Substitutions in a minibinder against a PPOX class F420-dependent oxidoreductase

The target was a PPOX class F420-dependent oxidoreductase from an Actinomycetota bacterium.

Target sequence: MIIDDLAAGKYISLATFKKDGTRVATPVWVTREGDHLYVITEANSGKAKRLRNSPRAQVAACDMRGTVTGEVVDAEAVLLDAQGTKEVVARVDAKYGLMAKVFGLRGKIAGLMGKAPEQVGIRISLQPQ

Starting binder sequence: STLELVLEGFNLLEELYKNIDDEEKRDEILDKIDEIVDILEEIVKKDPNQPWIEAFFAIVAYYIQYGKEGVDPEVDLILVNILKKLVKEEIKK

In silico complex, binder last:
């Protein structure tokens, strides 16, 4: 199944769209629960801003650099509330281990300085192909 | 050694953060980081149990996702200097 392939690796390319239609794609860590993919991003990120405007998205398997390695799939991506975000953070911590601990340390340092960025979860639903 | 290469990667990240607003220096440093990533990726293919490579890649992946706008030098210099100290201690063992 395409969702299995997207969830199998460390990264997917998540594309979101500006109001003028410009496509912006970046590699993101990915987790799966049920029939959906889940991603964490900073609440003030460009992708979060774009998703507040439109849930239109595309996803593809990719490497760390964002080079697409699989089929690009149309999707709908929506921002989660605080509880949904906490659940995605927990799944990311479980999947990514030491890499997630590095970001935890960064967050603690930022928090001590009053600068911790707010995170928001994203639920991704694949559209029929 | 692998750890010395990881330490060089963290040194380059430190230089990146110190020069984040200088486009020419930033691009120069990113090219060097990219070369180290290529070498480290080959090491991981042969031996996937590489926690220090994973730590370095976490920071590189963050930069690729958010770009220079995601960098806060006050925070990120502290982070990378903690990781450098830990790697240096590991090398001494």
């Amino acid at each position: 199944m395409i969702i299995d392939d997207l969830a199998a690796g460390k990264y997917i390319s998540l594309a979101t769209f500006k109001k003028d239609g410009t496509r912006v794609a970046t590699p993101v860590w990915v987790t799966r629960e049920g029939d959906h993919l889940y991603v964490i991003t900073e609440a003030n990120s460009g992708k979060a801003k774009r998703l507040r405007n439109s849930p239109r998205a595309q996803v593809a398997a990719c490497d760390m650099r964002g080079t697409v390695t699989g089929e690009v799939v149309d999707a709908e991506a929506v921002l989660l509330d605080a509880q949904g975000t906490k659940e995605v953070v927990a799944r990311v911590d479980a999947k990514y281990g030491l890499m997630a601990k590095v970001f935890g340390l960064r967050g603690k340092i930022a928090g001590l300085m009053g600068k911790a960025p707010e995170q928001v979860g994203i639920r991704i639903s694949l559209q029929p192909q | 050694s692998t750890l010395e290469l990881v330490l060089e990667g963290f040194n380059l990240l430190e230089e990146l953060y110190k020069n984040i607003d200088d486009e020419e220096k930033r691009d120069e440093i990113l090219d060097k980081i990219d070369e180290i990533v290529d070498i480290l990726e080959e090491i991981v293919k042969k031996d996937p149990n590489q926690p220090w490579i994973e730590a370095f890649f976490a920071i590189v992946a963050y930069y690729i996702q958010y770009g220079k706008e995601g960098v806060d030098p006050e925070v990120d210099l502290i982070l990378v200097n903690i990781l450098k100290k830990l790697v240096k201690e590991e090398i001494k063992k």

Every structure and outcome here reflects a computed view of the interface, not a laboratory measurement.

1. D34Y with Y66N seemed to diminish predicted affinity, so the starting design remained the template, the best design so far. Binder Tyr66 had hydrogen-bonded to target Thr41 and the Glu42 backbone while lying against Glu42 and Ser45; the shorter asparagine only grazed target Lys47. Binder Tyr34 kept a backbone hydrogen bond to target Arg65 but traded the aspartate's salt bridge for packing. Either substitution could have been responsible, although more was lost at position 66.

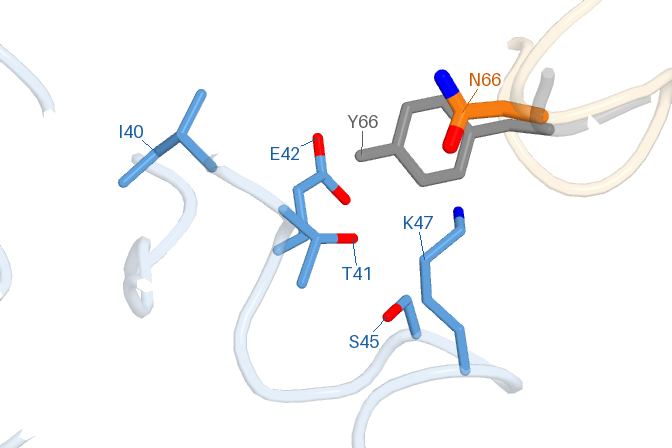
Y66N beside target Thr41, Glu42, Ser45 and Lys47, with the old side chain in gray, the new one in orange and target residues in blue. Throughout, dashed lines are the polar contacts of just the one model drawn; the text goes by what most predictions agree on, which may be fewer bonds.

2. In the A58H/L79R mutant, modelled binding was far weaker than in the template. Binder Leu79 had rested against target Leu105, Arg106 and Ile109. Arginine there found a hydrogen bond to the backbone of target Val102, but brought its positive charge close to Arg106. Binder His58 kept the alanine's contact with target Phe103 and exchanged Met99 for Trp29. Charge repulsion and the larger, more polar ring at position 58 may both have contributed.

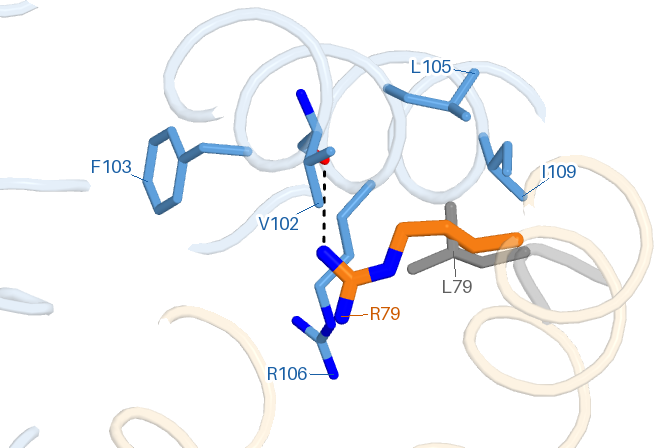
L79R among target Val102, Leu105, Arg106 and Ile109.

3. With E41K and A58K, the binder was predicted to hold the target far less tightly. The mutant could not be placed reliably, so only the old contacts offered clues. Binder Glu41 had formed a salt bridge with target Arg65, which lysine would tend to repel. Binder Ala58 had nestled against target Met99 and Phe103, probably a poor place for a long, charged side chain.

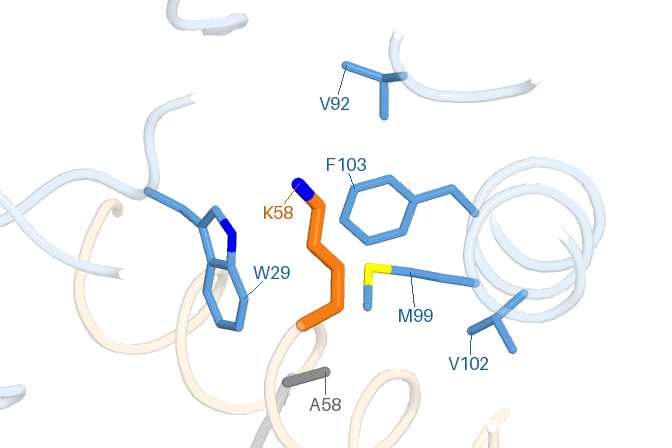
A58K near target Trp29, Met99, Val102 and Phe103.

4. Relative to the template, D76L made the computed interaction far weaker, leaving no trustworthy binding orientation. Asp76, on binder helix 4, had formed a salt bridge with target Arg106. Leucine has a similar branched shape but cannot offset the arginine's charge. Since nothing else was changed, the result suggested that this carboxylate anchored the interface.

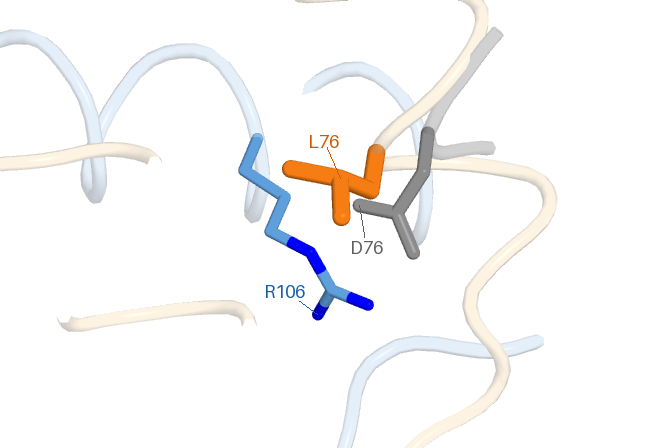
D76L beside target Arg106, with the mutant laid onto the template's pose.

5. D34N seemed to enhance predicted affinity, and this mutant became the template. On binder helix 2, asparagine preserved the backbone hydrogen bond to target Arg65 and replaced the salt bridge with a side-chain hydrogen bond. Binder Leu79 also picked up target Val102. A neutral amide may have cost less to withdraw from water than a carboxylate, although the contacts alone did not establish why it was preferred.

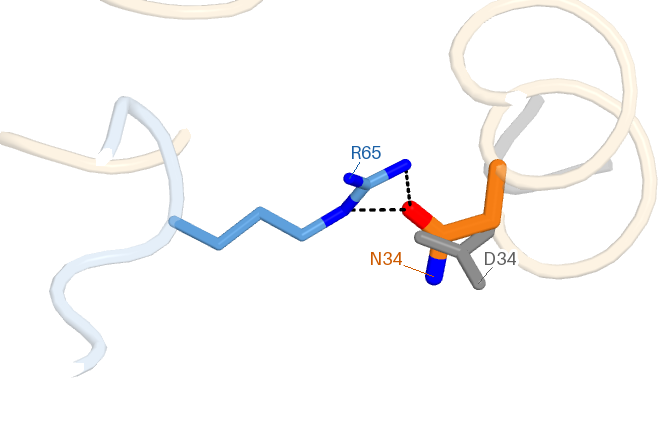
D34N next to target Arg65.

6. In the I59M/D76Q mutant, the predicted association was weaker than in the template. Binder Gln76 still hydrogen-bonded to target Arg106, but the salt bridge was gone, as was the backbone hydrogen bond from binder Gly70 to that arginine. Binder Met59 only brushed target Val102, where isoleucine had packed. Removing the charge at position 76 was a plausible cause, in keeping with D76L, but the methionine could have shared the blame.

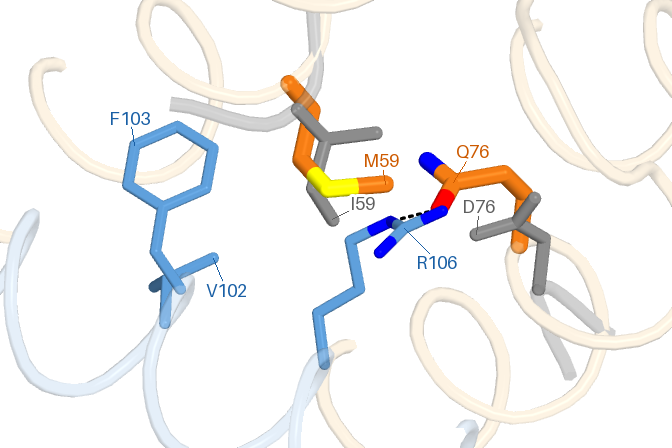
I59M and D76Q with target Val102, Phe103 and Arg106.

7. With E41W and E74R, the binder appeared in the model to bind much less tightly. Binder Trp41 gave up the salt bridge to target Arg65 and found no stable contact in return. Binder Arg74 still lay against target Met113, but presented a positive charge to Lys115, the target residue with which glutamate had paired. Lost attraction and added repulsion together offered a reasonable explanation.

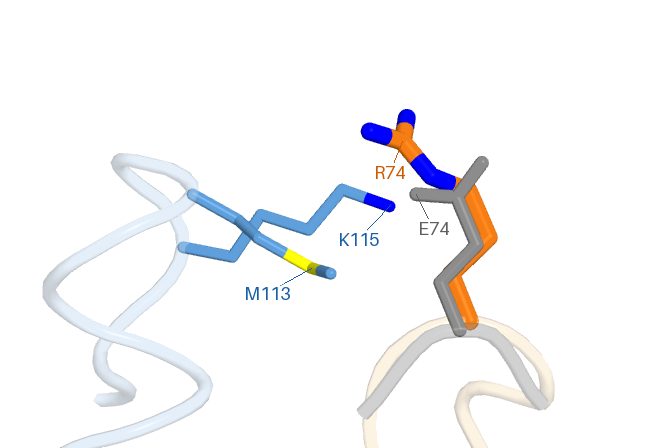
E74R alongside target Met113 and Lys115.

8. Relative to the template, E74P with D76E weakened the predicted interaction. Binder Pro74 lost the salt bridge to target Lys115 and scarcely reached Met113. Binder Glu76 retained the salt bridge to target Arg106 and also packed against it. The visible losses therefore lay at position 74, although this pair could not show whether the longer acid at position 76 was harmless.

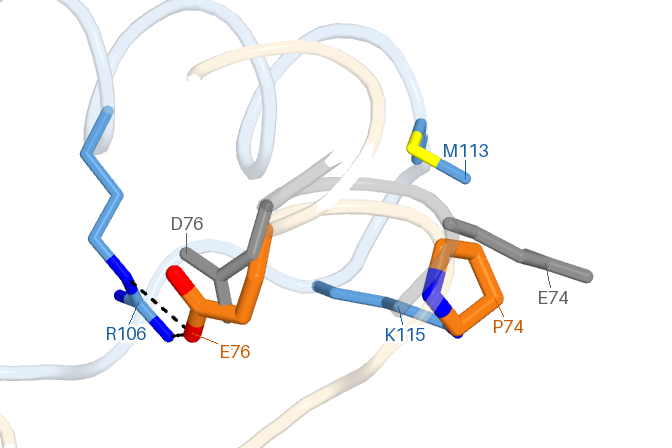
E74P and D76E with target Arg106, Met113 and Lys115.

9. V37Q with L79F seemed to diminish computed affinity sharply. Binder Val37 had touched target Met64 and Arg65, whereas glutamine kept only Met64, and the neighbouring salt bridge from binder Glu41 disappeared. Binder Phe79 met the same target residues as leucine had, yet binder Ala58 lost target Val102 and binder Ala61 lost target Met64. The larger side chains may have shifted how the helices sat on the target.

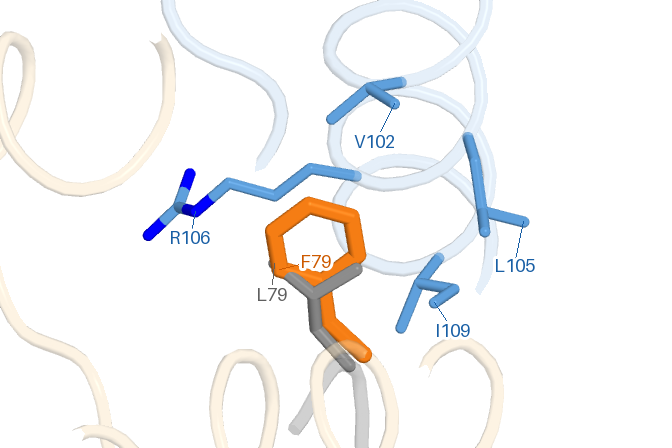
L79F against target Val102, Leu105, Arg106 and Ile109.

10. In the E54W/Y62R mutant, predicted binding was about as strong as in the template, which was retained. Binder Glu54 had been marginal to the interface, while tryptophan packed against target Lys10 and Met99. Binder Arg62 turned the tyrosine's hydrogen bond with target Glu42 into a salt bridge and still lay against Phe103 and Arg106, though now with a like charge beside the latter. Gains and penalties may have cancelled.

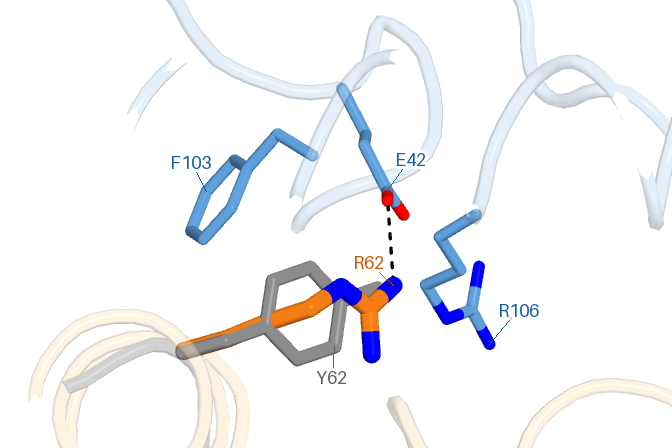
Y62R among target Glu42, Phe103 and Arg106.

11. With Y66L, the binder was predicted to grip the target less tightly. Leucine made only glancing contact with target Glu42, forfeiting the tyrosine's hydrogen bonds to Thr41 and the Glu42 backbone as well as its packing against Ser45. Binder Tyr62 also stopped packing against target Glu42. Together with the first mutant, this suggested that the site needed both the reach of the ring and its hydroxyl.

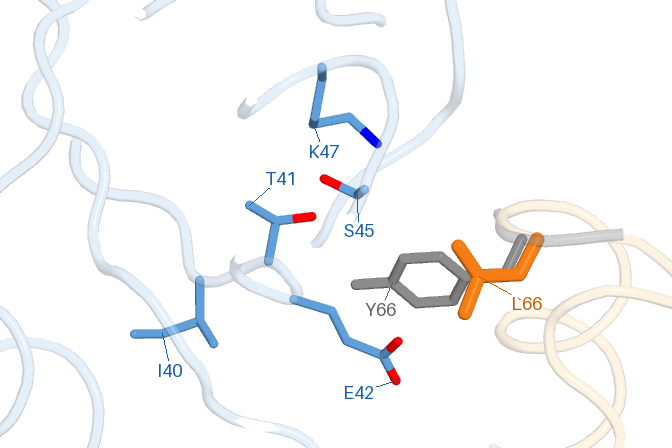
Y66L near target Thr41, Glu42 and Ser45.

12. Relative to the template, A61S with I64Y strengthened the modelled interaction, and both were carried forward with D34N. On binder helix 3, Ser61 exchanged the alanine's packing against target Tyr11 and Met64 for a hydrogen bond to Trp29. Binder Tyr64 stayed against target Pro27 and Arg65 but left Met64. Elsewhere, binder Gln65 gained contact with target Phe103 and a backbone hydrogen bond to Lys47, while binder Asn34 packed against target Arg65 and binder Glu41 lost its salt bridge. The benefit may have come from this broader resettling, and neither substitution could be credited alone.

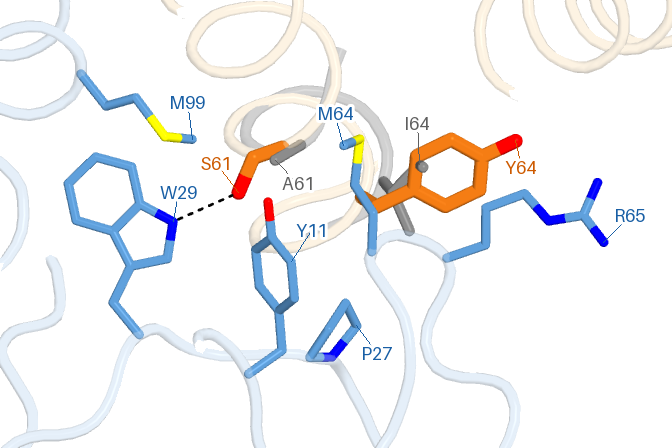
I64Y and A61S with target Tyr11, Pro27, Trp29, Met64 and Arg65.

13. F57L seemed to leave predicted affinity intact, and the template stayed as it was. Leucine at binder position 57 leaned on target Met64, as phenylalanine had. The methionine apparently needed only a hydrophobic partner there, with no particular advantage from an aromatic ring.

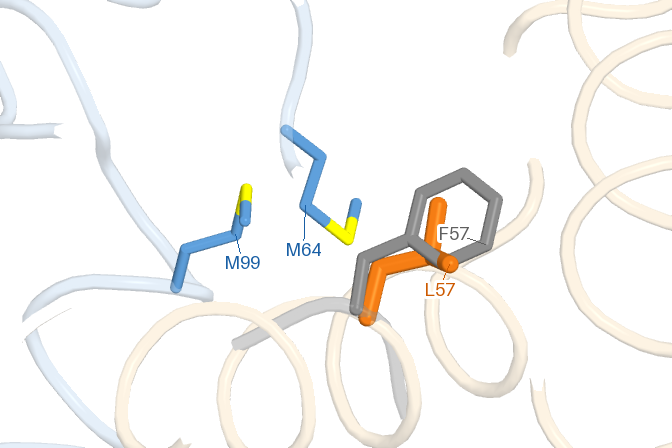
F57L beside target Met64 and Met99.

14. In the I59L/I78V mutant, computed binding roughly matched that of the template, and neither substitution was kept. Binder Val78 still reached target Ile109 despite being smaller. Binder Leu59 only skimmed target Val102, and the salt bridge between binder Glu41 and target Arg65 returned. These conservative hydrophobic exchanges appeared tolerable, at least together.

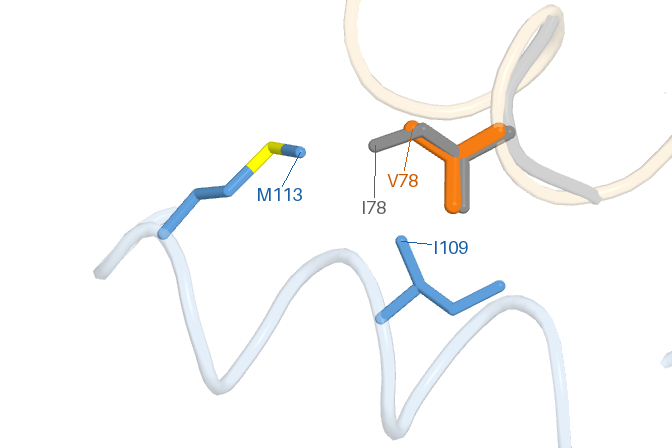
I78V near target Ile109 and Met113.

15. With D72G and E74N, the binder appeared to bind less tightly in the prediction. Binder Asp72, in the loop before helix 4, and binder Glu74 had both formed salt bridges with target Lys115. Neither replacement did so: glycine merely grazed target Arg106, and asparagine hardly met target Met113. Leaving the lysine without its acidic partners was the likeliest cause, though glycine might also have loosened the loop.

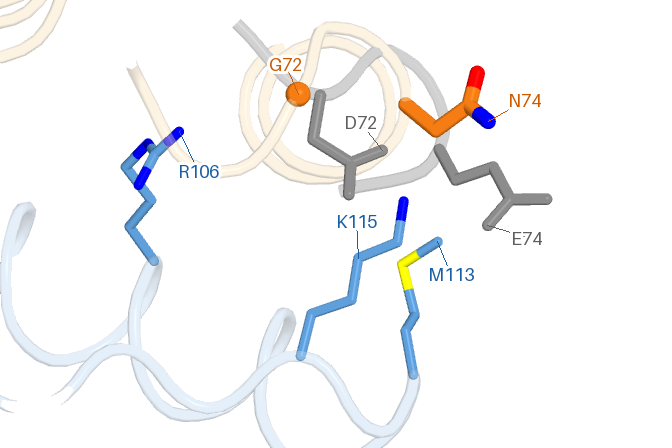
E74N and D72G with target Arg106, Met113 and Lys115.

16. Relative to the template, L79F alone made the predicted interaction weaker. The ring kept the leucine's contacts with target Leu105, Arg106 and Ile109 and added Val102, while binder Ser61 gained target Tyr11. However, binder Gln65 lost target Phe103 and binder Glu74 lost target Met113. As in the ninth mutant, extra bulk here may have disturbed the fit elsewhere, even though the local packing looked sound.

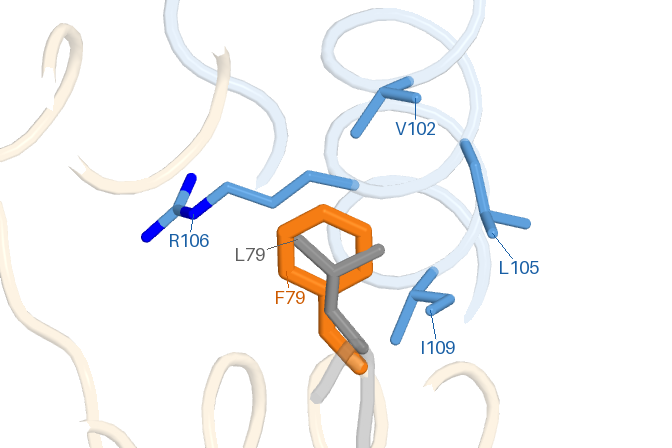
L79F among target Val102, Leu105, Arg106 and Ile109.

17. S61G seemed to leave modelled affinity unchanged, and serine stayed in the template. Glycine lost the hydrogen bond to target Trp29 and only brushed Tyr11 and Met64, while binder Glu41 regained its salt bridge to target Arg65. The serine's hydrogen bond thus looked dispensable. That hinted at a role for binder Tyr64 in the twelfth mutant's gain, although removing the alanine could also have mattered.

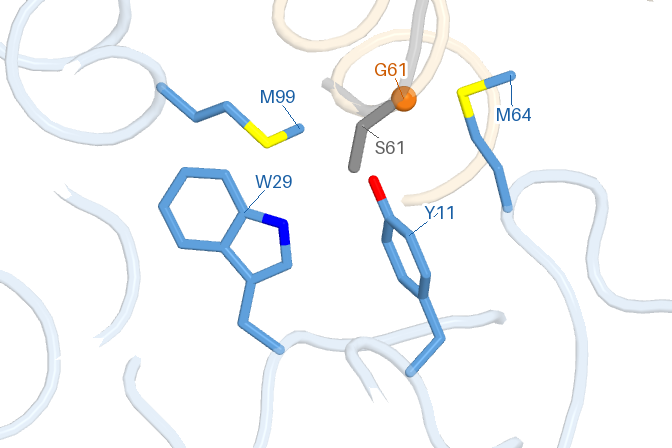
S61G near target Tyr11, Trp29 and Met64.

18. With E41M and I82V, the binder was predicted to bind about as tightly, and the template was retained. Binder Met41 packed against target Met64, which glutamate had hardly reached, but binder Val37 lost its own contact with that residue. Binder Val82 gave up a faint contact with target Ile109. The pair probably did little more than swap packing partners at the edge of the interface.

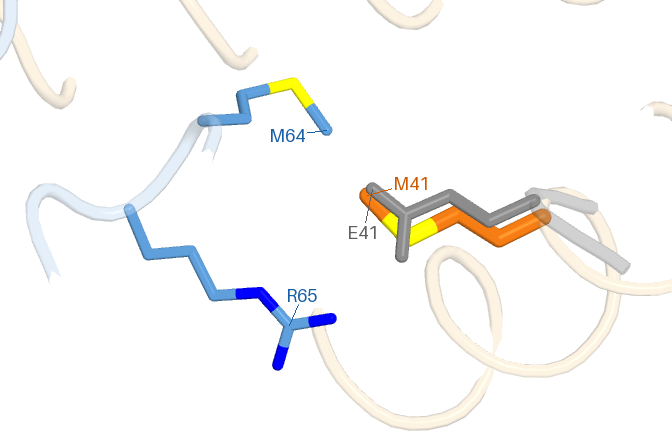
E41M beside target Met64 and Arg65.

19. With P51T, the binder appeared in the model to hold the target just as tightly, and the substitution was not adopted. Threonine, early in binder helix 3, settled against target Leu98, which proline had only grazed. This peripheral contact was presumably too modest to matter.

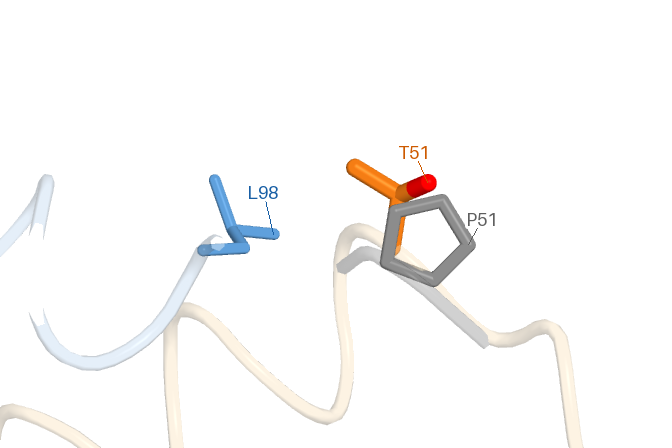
P51T next to target Leu98.

The best design overall was the twelfth mutant, carrying D34N, A61S and I64Y. Its predicted binding was far better than that of the starting design, and its interface was modelled with confidence.

Final binder sequence: STLELVLEGFNLLEELYKNIDDEEKRDEILDKINEIVDILEEIVKKDPNQPWIEAFFAIVSYYYQYGKEGVDPEVDLILVNILKKLVKEEIKK

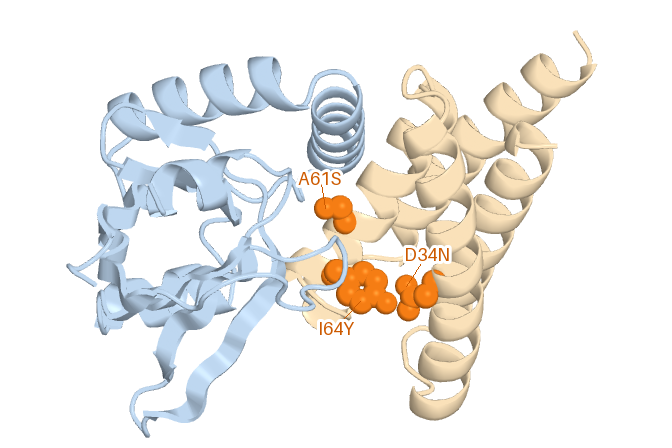
The final complex, with the target in pale blue, the binder in pale orange and the side chains changed by D34N, A61S and I64Y as orange spheres.

The predictions favored a binder that met the target's Arg106 and Lys115 with acids. Binder Asp76, opposite Arg106, was the clearest case; the evidence for binder Asp72 and Glu74, opposite Lys115, came from paired substitutions. Target Arg65 did not require an acid, and was best served by binder Asn34, with binder Tyr64 packed alongside. Helix 3 of the binder did best with Tyr66 reaching target Thr41 and Glu42, a small Ala58 against target Met99, Val102 and Phe103, and serine or glycine at position 61 in company with Tyr64. Binder Tyr62 spanned target Glu42, Phe103 and Arg106, while binder Leu79 supplied a moderately sized aliphatic side chain against target Leu105 and Ile109.

Binder positions 57, 59 and 78 tolerated conservative hydrophobic exchanges, and added packing at 41, 51 or 54 brought no net predicted gain in the mutants tried. The predictions argued against removing the charge at binder position 76, shortening Tyr66 or enlarging Leu79 and, on the evidence of paired substitutions, against placing a positive charge at 58, 74 or 79.